Ribosomal protein uL11 from Desulfitobacterium hafniense presents a chemically mixed site. Prolines and aliphatic side chains lie among lysines and exposed backbone groups, so a binder must cover nonpolar surface without leaving buried polar groups unpaired.

Target sequence: MAKKVVGLVKLAINAGKANPAPPVGPALGQHGVNIMAFCKEYNERTKDQAGLIIPVEITVYEDRSFTFITKTPPASILLKKAANINSGSSEPNRKKVAQVSKTKVREIAETKMKDLNAASVEAAMSMVEGTARSMGITIVEG

Starting binder: PSEEERREMMTERLTAIYQMLQERFLDAQDEHDETSDEGEKARLEAMMEILAFRMKIVSGMLEALQ

The two are predicted to dock like this:
């Protein structure tokens, strides 16, 4: 007994910063969606991804309810964010050496498994490690 | 035109720019999901990063106009 879909809205929003102002509000208002309800739920789901632009696909139903899914960012973006955390601004005069642990590489690979055509986590990790090396990010044990 | 009208015109222009960047970002994401060529994936990832950076700048400008 599925609800009838009457609209599909695709947006890319700064994580945690959805609000009723343009461009989000007008895009959703065309479909009669509760804009504030979407913003609250989107911001809750994306609050741990600050600094990233997150694609979202919003399904609108005939009763004006909605569901949405968010997409996993590309590996290069996840790696850059992880490397910036390791570089931390709390250590003044420290050299800016971009580093990512193998543990973090595995976490990124596991997150990406739904989007990758890799046969295993190890294959996904190899792909992520290749991306890291091409970006100049050093992979360390830990 | 009044200051309010100029602000409205700028808001409309920045919103259109954001929508164009957004469309390109989403298209790049779709291409990234479809390709198996690692060189093409790397190119698309670099493009998405640039588009995301520009989208954040434009979003900040829109926020400043409120």
């Amino acid at each position: 007994m599925a609800k009838k879909v009457v609209g599909l809205v695709k947006l890319a929003i700064n994580a945690g910063k959805a609000n009723p102002a343009p461009p989000v509000g007008p895009a959703l208002g065309q479909h009669g969606v509760n804009i504030m309800a979407f913003c609250k739920e989107y911001n809750e789901r994306t609050k741990d991804q600050a600094g990233l632009i997150i694609p979202v696909e919003i399904t609108v139903y005939e009763d004006r309810s909605f569901t949405f899914i968010t997409k996993t960012p590309p590996a290069s973006i996840l790696l850059k964010k992880a490397a910036n955390i390791n570089s931390g601004s709390s250590e003044p005069n420290r050299k800016k050496v971009a580093q990512v642990s193998k543990t973090k590489v595995r976490e990124i690979a596991e997150t990406k498994m739904k989007d990758l055509n890799a046969a295993s986590v190890e294959a996904a990790m190899s792909m992520v490690e290749g991306t890291a090396r091409s970006m100049g990010i050093t992979i360390v044990e830990g | 035109p009044s200051e309010e009208e100029r602000r409205e015109m700028m808001t409309e222009r920045l919103t259109a720019i954001y929508q164009m960047l957004q469309e390109r970002f989403l298209d790049a994401q779709d291409e990234h999901d479809e390709t198996s060529d690692e060189g093409e994936k790397a190119r698309l990832e670099a493009m998405m990063e640039i588009l995301a950076f520009r989208m954040k700048i434009v979003s900040g400008m829109l926020e400043a106009l409120q």

This 66-residue minibinder met the target with two helices. All structures and effects on binding were computed, reflecting a prediction model's assessment of the interface rather than any measurement. Each design was compared with the parent sequence, the best found up to that point.

## Design 1: T15W, L26Q

Together, T15W and L26Q were expected to reduce affinity greatly. In the parent sequence, Thr15 lay against target Pro22 and Pro23, and Leu26 covered target Lys10, Leu11, Ala12 and Pro55. The edited binder could not be placed reliably, so crowding at the prolines and lost nonpolar cover remained only possible explanations.

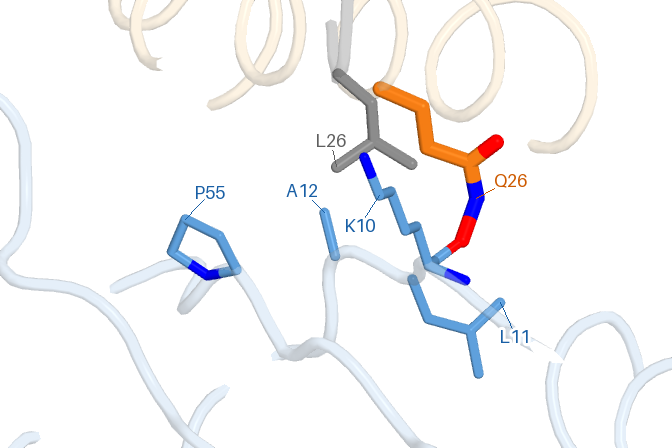
L26Q beside target Lys10, Leu11, Ala12 and Pro55, with the old side chain gray, the new orange and target residues blue. Dashes in these pictures mark polar contacts in a single prediction; the text follows the consensus of the predictions, so the two can differ.

## Design 2: Q22D, D33Q, K56T

A large loss of affinity was predicted for Q22D, D33Q and K56T. Binder Gln22 and Lys56 had hydrogen-bonded to the target backbone at Ala12 and Gly51, respectively, while Asp33 formed a salt bridge with target Lys71. No dependable binding arrangement emerged, and no single edit could be blamed.

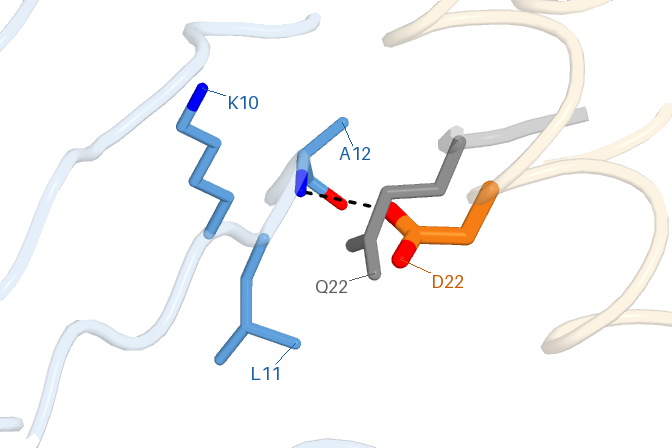
Q22D near target Lys10, Leu11 and Ala12.

## Design 3: A52N

A52N was expected to reduce affinity. Asparagine touched target Ile53 from the second helix, as alanine had, but binder Phe25 lost its contact with that residue, and binder Asp30 approached the like-charged target Glu57. A larger, polar side chain probably suited this nonpolar spot poorly.

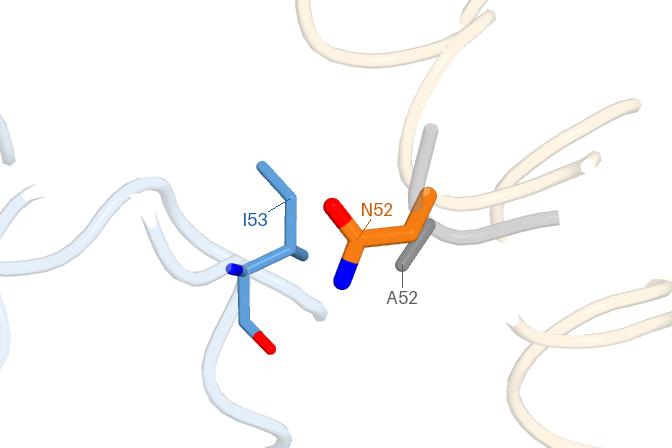
A52N beside target Ile53.

## Design 4: Q29F, R54M

Q29F with R54M was expected to enhance affinity, and both edits were carried forward. Phe29 kept glutamine's contacts with target Pro55 and Lys71 and added Thr72 and Pro73. Binder Met48 reached target Ile77, although binder Asp33 lost its salt bridge. Position 54 made no lasting target contact, so aromatic packing against prolines was the likelier, though unisolated, cause.

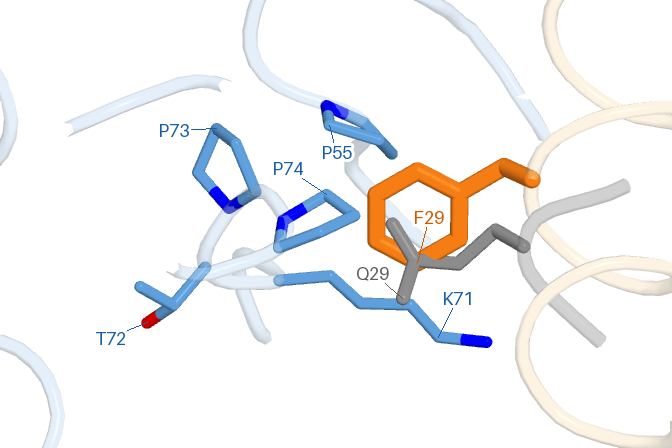
Q29F with target Pro55 and Lys71 through Pro74.

## Design 5: Q22Y, L26V, A52M

Predicted affinity fell sharply with Q22Y, L26V and A52M. The original residues had covered the target strands around Ala12, Ile53 and Pro55. Two larger side chains and a shorter one may have spoiled that fit, but the modelled complex was too uncertain to tell.

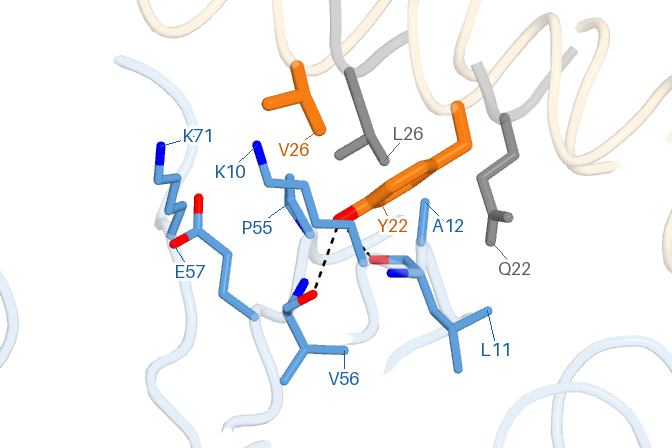
Q22Y and L26V near target Lys10, Leu11, Ala12 and Pro55.

## Design 6: Q19E, F29W

Q19E and F29W left expected affinity essentially unchanged and were not retained. Trp29 extended the ring's contacts to target Pro74, but binder Met48 lost that proline, and binder Gln22 and Leu26 stopped packing against target Ala12. The gain and losses may have cancelled. Neither residue at position 19 engaged the target consistently.

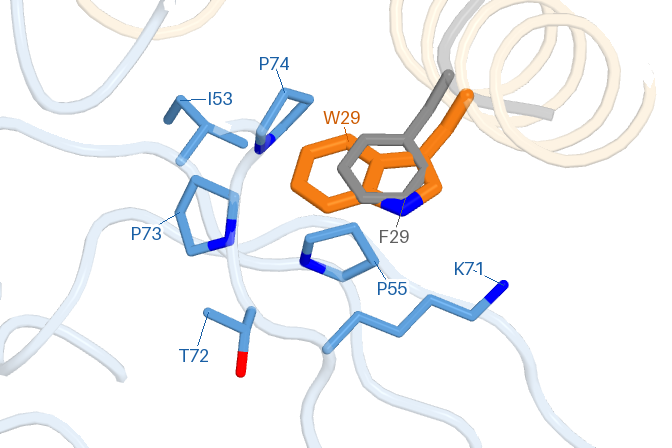
F29W with target Pro55, Lys71, Pro73 and Pro74.

## Design 7: L26W, E49T, K56W

The combination of L26W, E49T and K56W was expected to reduce affinity. Trp26 reached target Val56, Glu57 and Lys71 and hydrogen-bonded to the Leu11 backbone. On the second helix, however, Thr49 gave up the salt bridge to target Lys80, and Trp56 lost target Gly51 and Ile53, only grazing Asn14. These losses plausibly outweighed the new contacts.

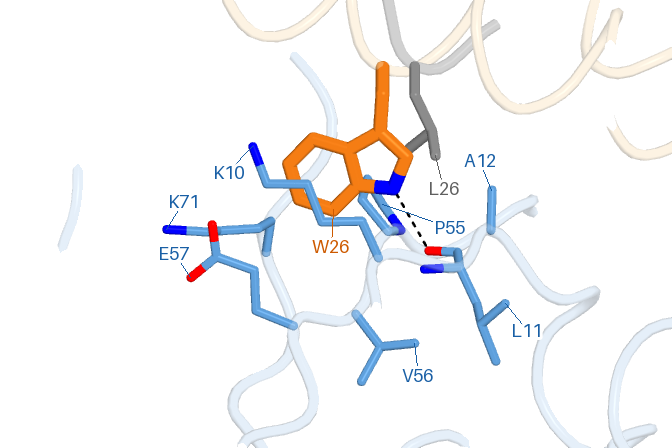
L26W among target Lys10, Leu11, Pro55, Val56, Glu57 and Lys71.

## Design 8: K56I

K56I was expected to enhance affinity slightly and entered the parent sequence. Isoleucine stayed against target Ile53 while giving up lysine's contact with target Asn14 and hydrogen bond to Gly51. A compact aliphatic partner for Ile53 may have more than repaid those losses.

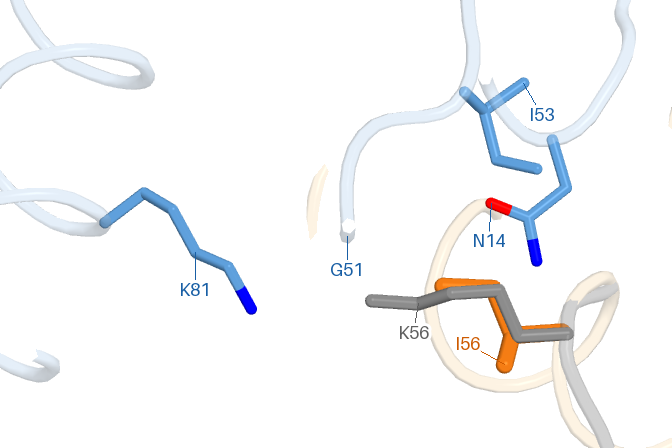
K56I near target Asn14, Gly51 and Ile53.

## Design 9: F25I, L26W, M48I

A slight gain in affinity was predicted for F25I, L26W and M48I, and all were kept. Trp26 again spread across the target strands and bonded to the Leu11 backbone, which a leucine side chain cannot do. Ile25 retained target Ile53 but lost Ala12 and Pro55, while Ile48 preserved contacts with target Pro74 and Ile77. Binder Asp33 regained its salt bridge. Tryptophan may have helped here, with binder positions 49 and 56 still engaged, but its effect was not isolated.

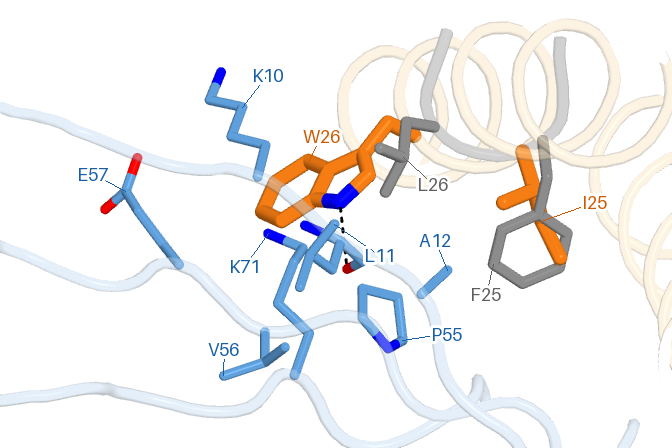
L26W and F25I near target Leu11, Ala12, Pro55 and Glu57.

## Design 10: F29Y, I56Y

F29Y and I56Y together were expected to reduce affinity. Tyr29 touched the same target residues as phenylalanine. Tyr56 added hydrogen bonds to the target backbone at Gly51 and Leu52, while binder Ile25 lost target Ile53. The contacts, mostly gains, did not readily explain the decline.

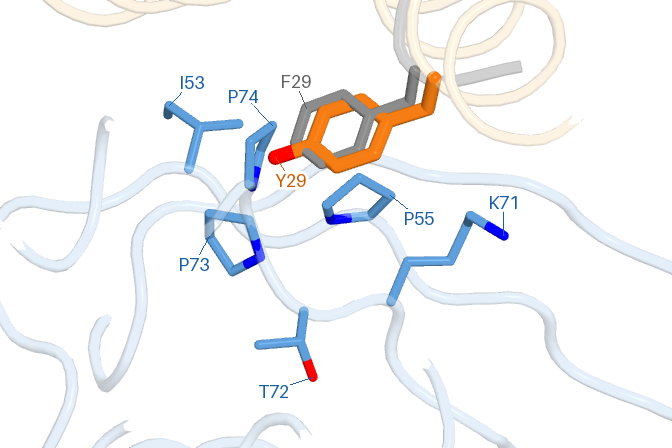
F29Y beside target Pro55, Lys71, Pro73 and Pro74.

## Design 11: I25V, D30Q, E49T

Expected affinity dropped with I25V, D30Q and E49T. The shorter Val25 no longer rested on target Ile53, and replacing binder Asp30 and Glu49 removed salt bridges to target Lys71 and Lys80, respectively. Lost charge pairing probably contributed, though it could not be separated from lost packing.

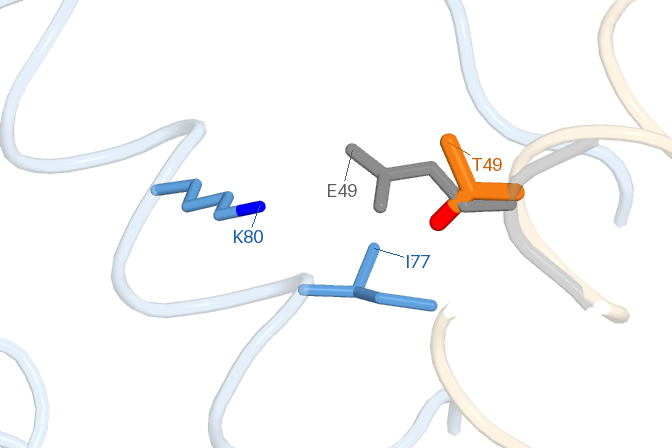
E49T near target Ile77 and Lys80.

## Design 12: E8A, Q19L, Q22T

E8A, Q19L and Q22T were expected to enhance affinity slightly and were adopted. Leu19 met target Pro23, whereas glutamine had made no lasting contact. Thr22 kept target Leu11 but lost both packing and hydrogen bonding at Ala12, and binder position 8 stayed out of the interface. The added nonpolar contact may have tipped the balance.

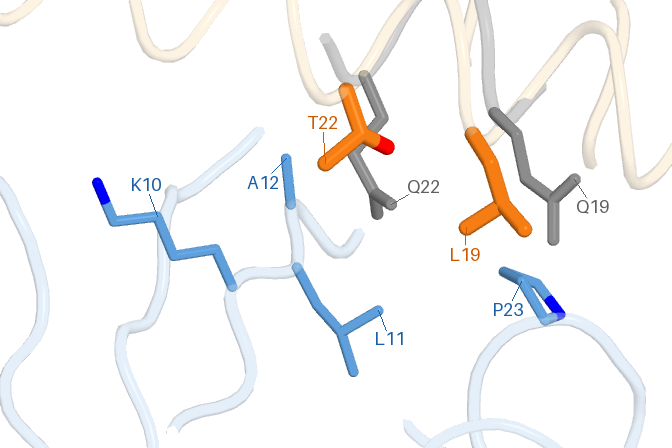
Q22T and Q19L with target Leu11, Ala12 and Pro23.

## Design 13: F29Y

Alone, F29Y made no appreciable difference to predicted affinity, so phenylalanine stayed. The ring kept its target partners, while binder Asp30 switched its salt bridge from target Lys71 to Lys10. The hydroxyl appeared tolerated, pointing to I56Y as the liability in design 10, although the parent sequences differed.

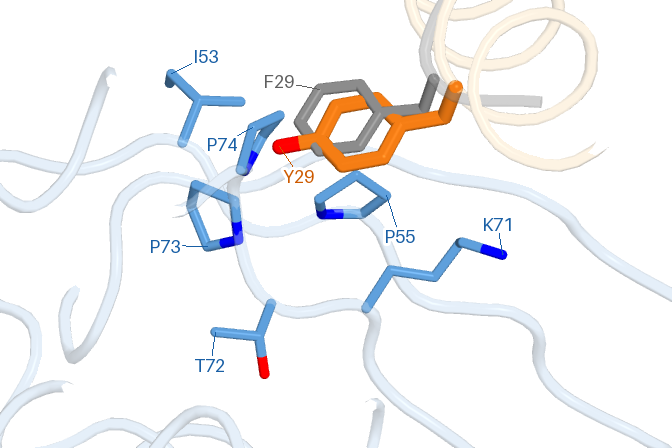
F29Y with target Pro55 and Lys71 through Pro74.

## Design 14: A16V, F29V, M47E

A16V, F29V and M47E were expected to reduce affinity severely. Val29 held only target Lys71, losing Pro55, Pro73 and Pro74, and binder Ile48 also lost Pro74. Binder positions 16 and 47 had no persistent target contacts, so removing the ring was the likeliest cause, though effects on the binder's helices remained possible.

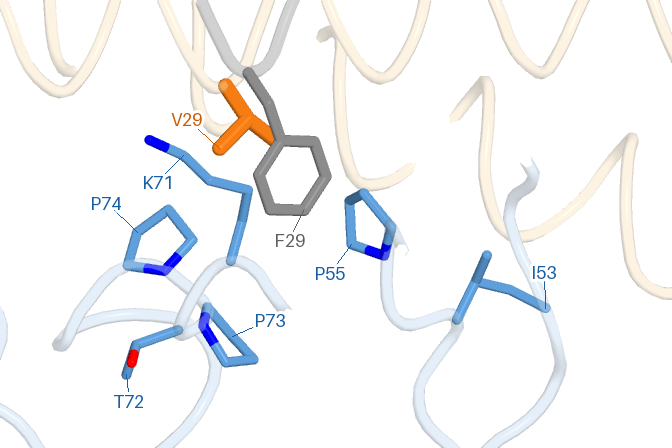
F29V near target Pro55, Lys71, Pro73 and Pro74.

## Design 15: T22E

The single edit T22E lowered predicted affinity. Glutamate restored packing and a backbone hydrogen bond at target Ala12, while binder Thr15 lost target Pro23. The cost of partly burying a carboxylate may have exceeded the value of that bond.

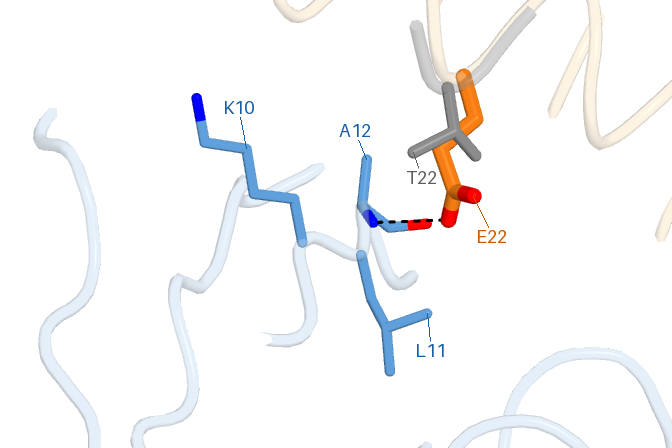
T22E beside target Lys10, Leu11 and Ala12.

## Overall result

Design 12 was the best, with expected affinity far above that of the starting binder. It carried E8A, Q19L, Q22T, F25I, L26W, Q29F, M48I, R54M and K56I.

Final sequence: PSEEERRAMMTERLTAIYLMLTERIWDAFDEHDETSDEGEKARLEAMIEILAFMMIIVSGMLEALQ

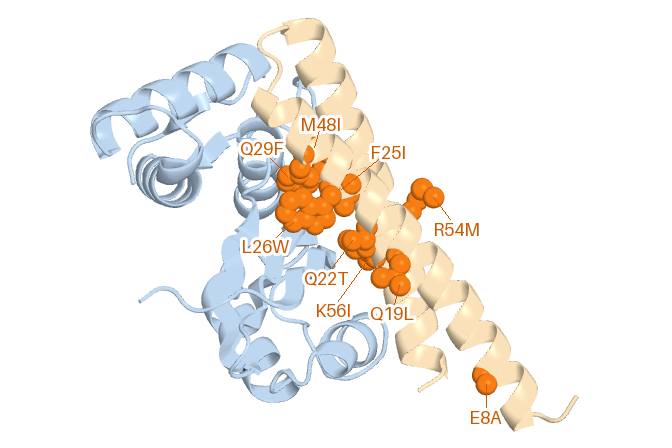
The final complex, with the target pale blue, the binder pale orange and side chains changed from the start as orange spheres.

On the binder's first helix, the predictions favored an aromatic ring at position 29 against target Pro55, Pro73 and Pro74, with no evident benefit beyond phenylalanine. Trp26 across the target strands, Leu19 at target Pro23 and a neutral Thr22 were favored within combined edits. Binder Tyr18, never varied, supplied a hydrogen bond to the target Ala12 backbone.

Elsewhere, the favored pattern placed nonpolar binder residues (Ile25, Ala52, Met55 and Ile56) around target Ile53, and binder Ile48 against target Pro74 and Ile77. Binder Asp30 and Asp33 paired with target Lys71, and binder Glu49 with target Lys80. The predictions disfavored glutamate at binder position 22 and asparagine at 52 and, less directly, valine at 29, bulky aromatics at 56 and loss of the acid at 49. Extra hydrogen bonds alone were a poor guide to predicted affinity.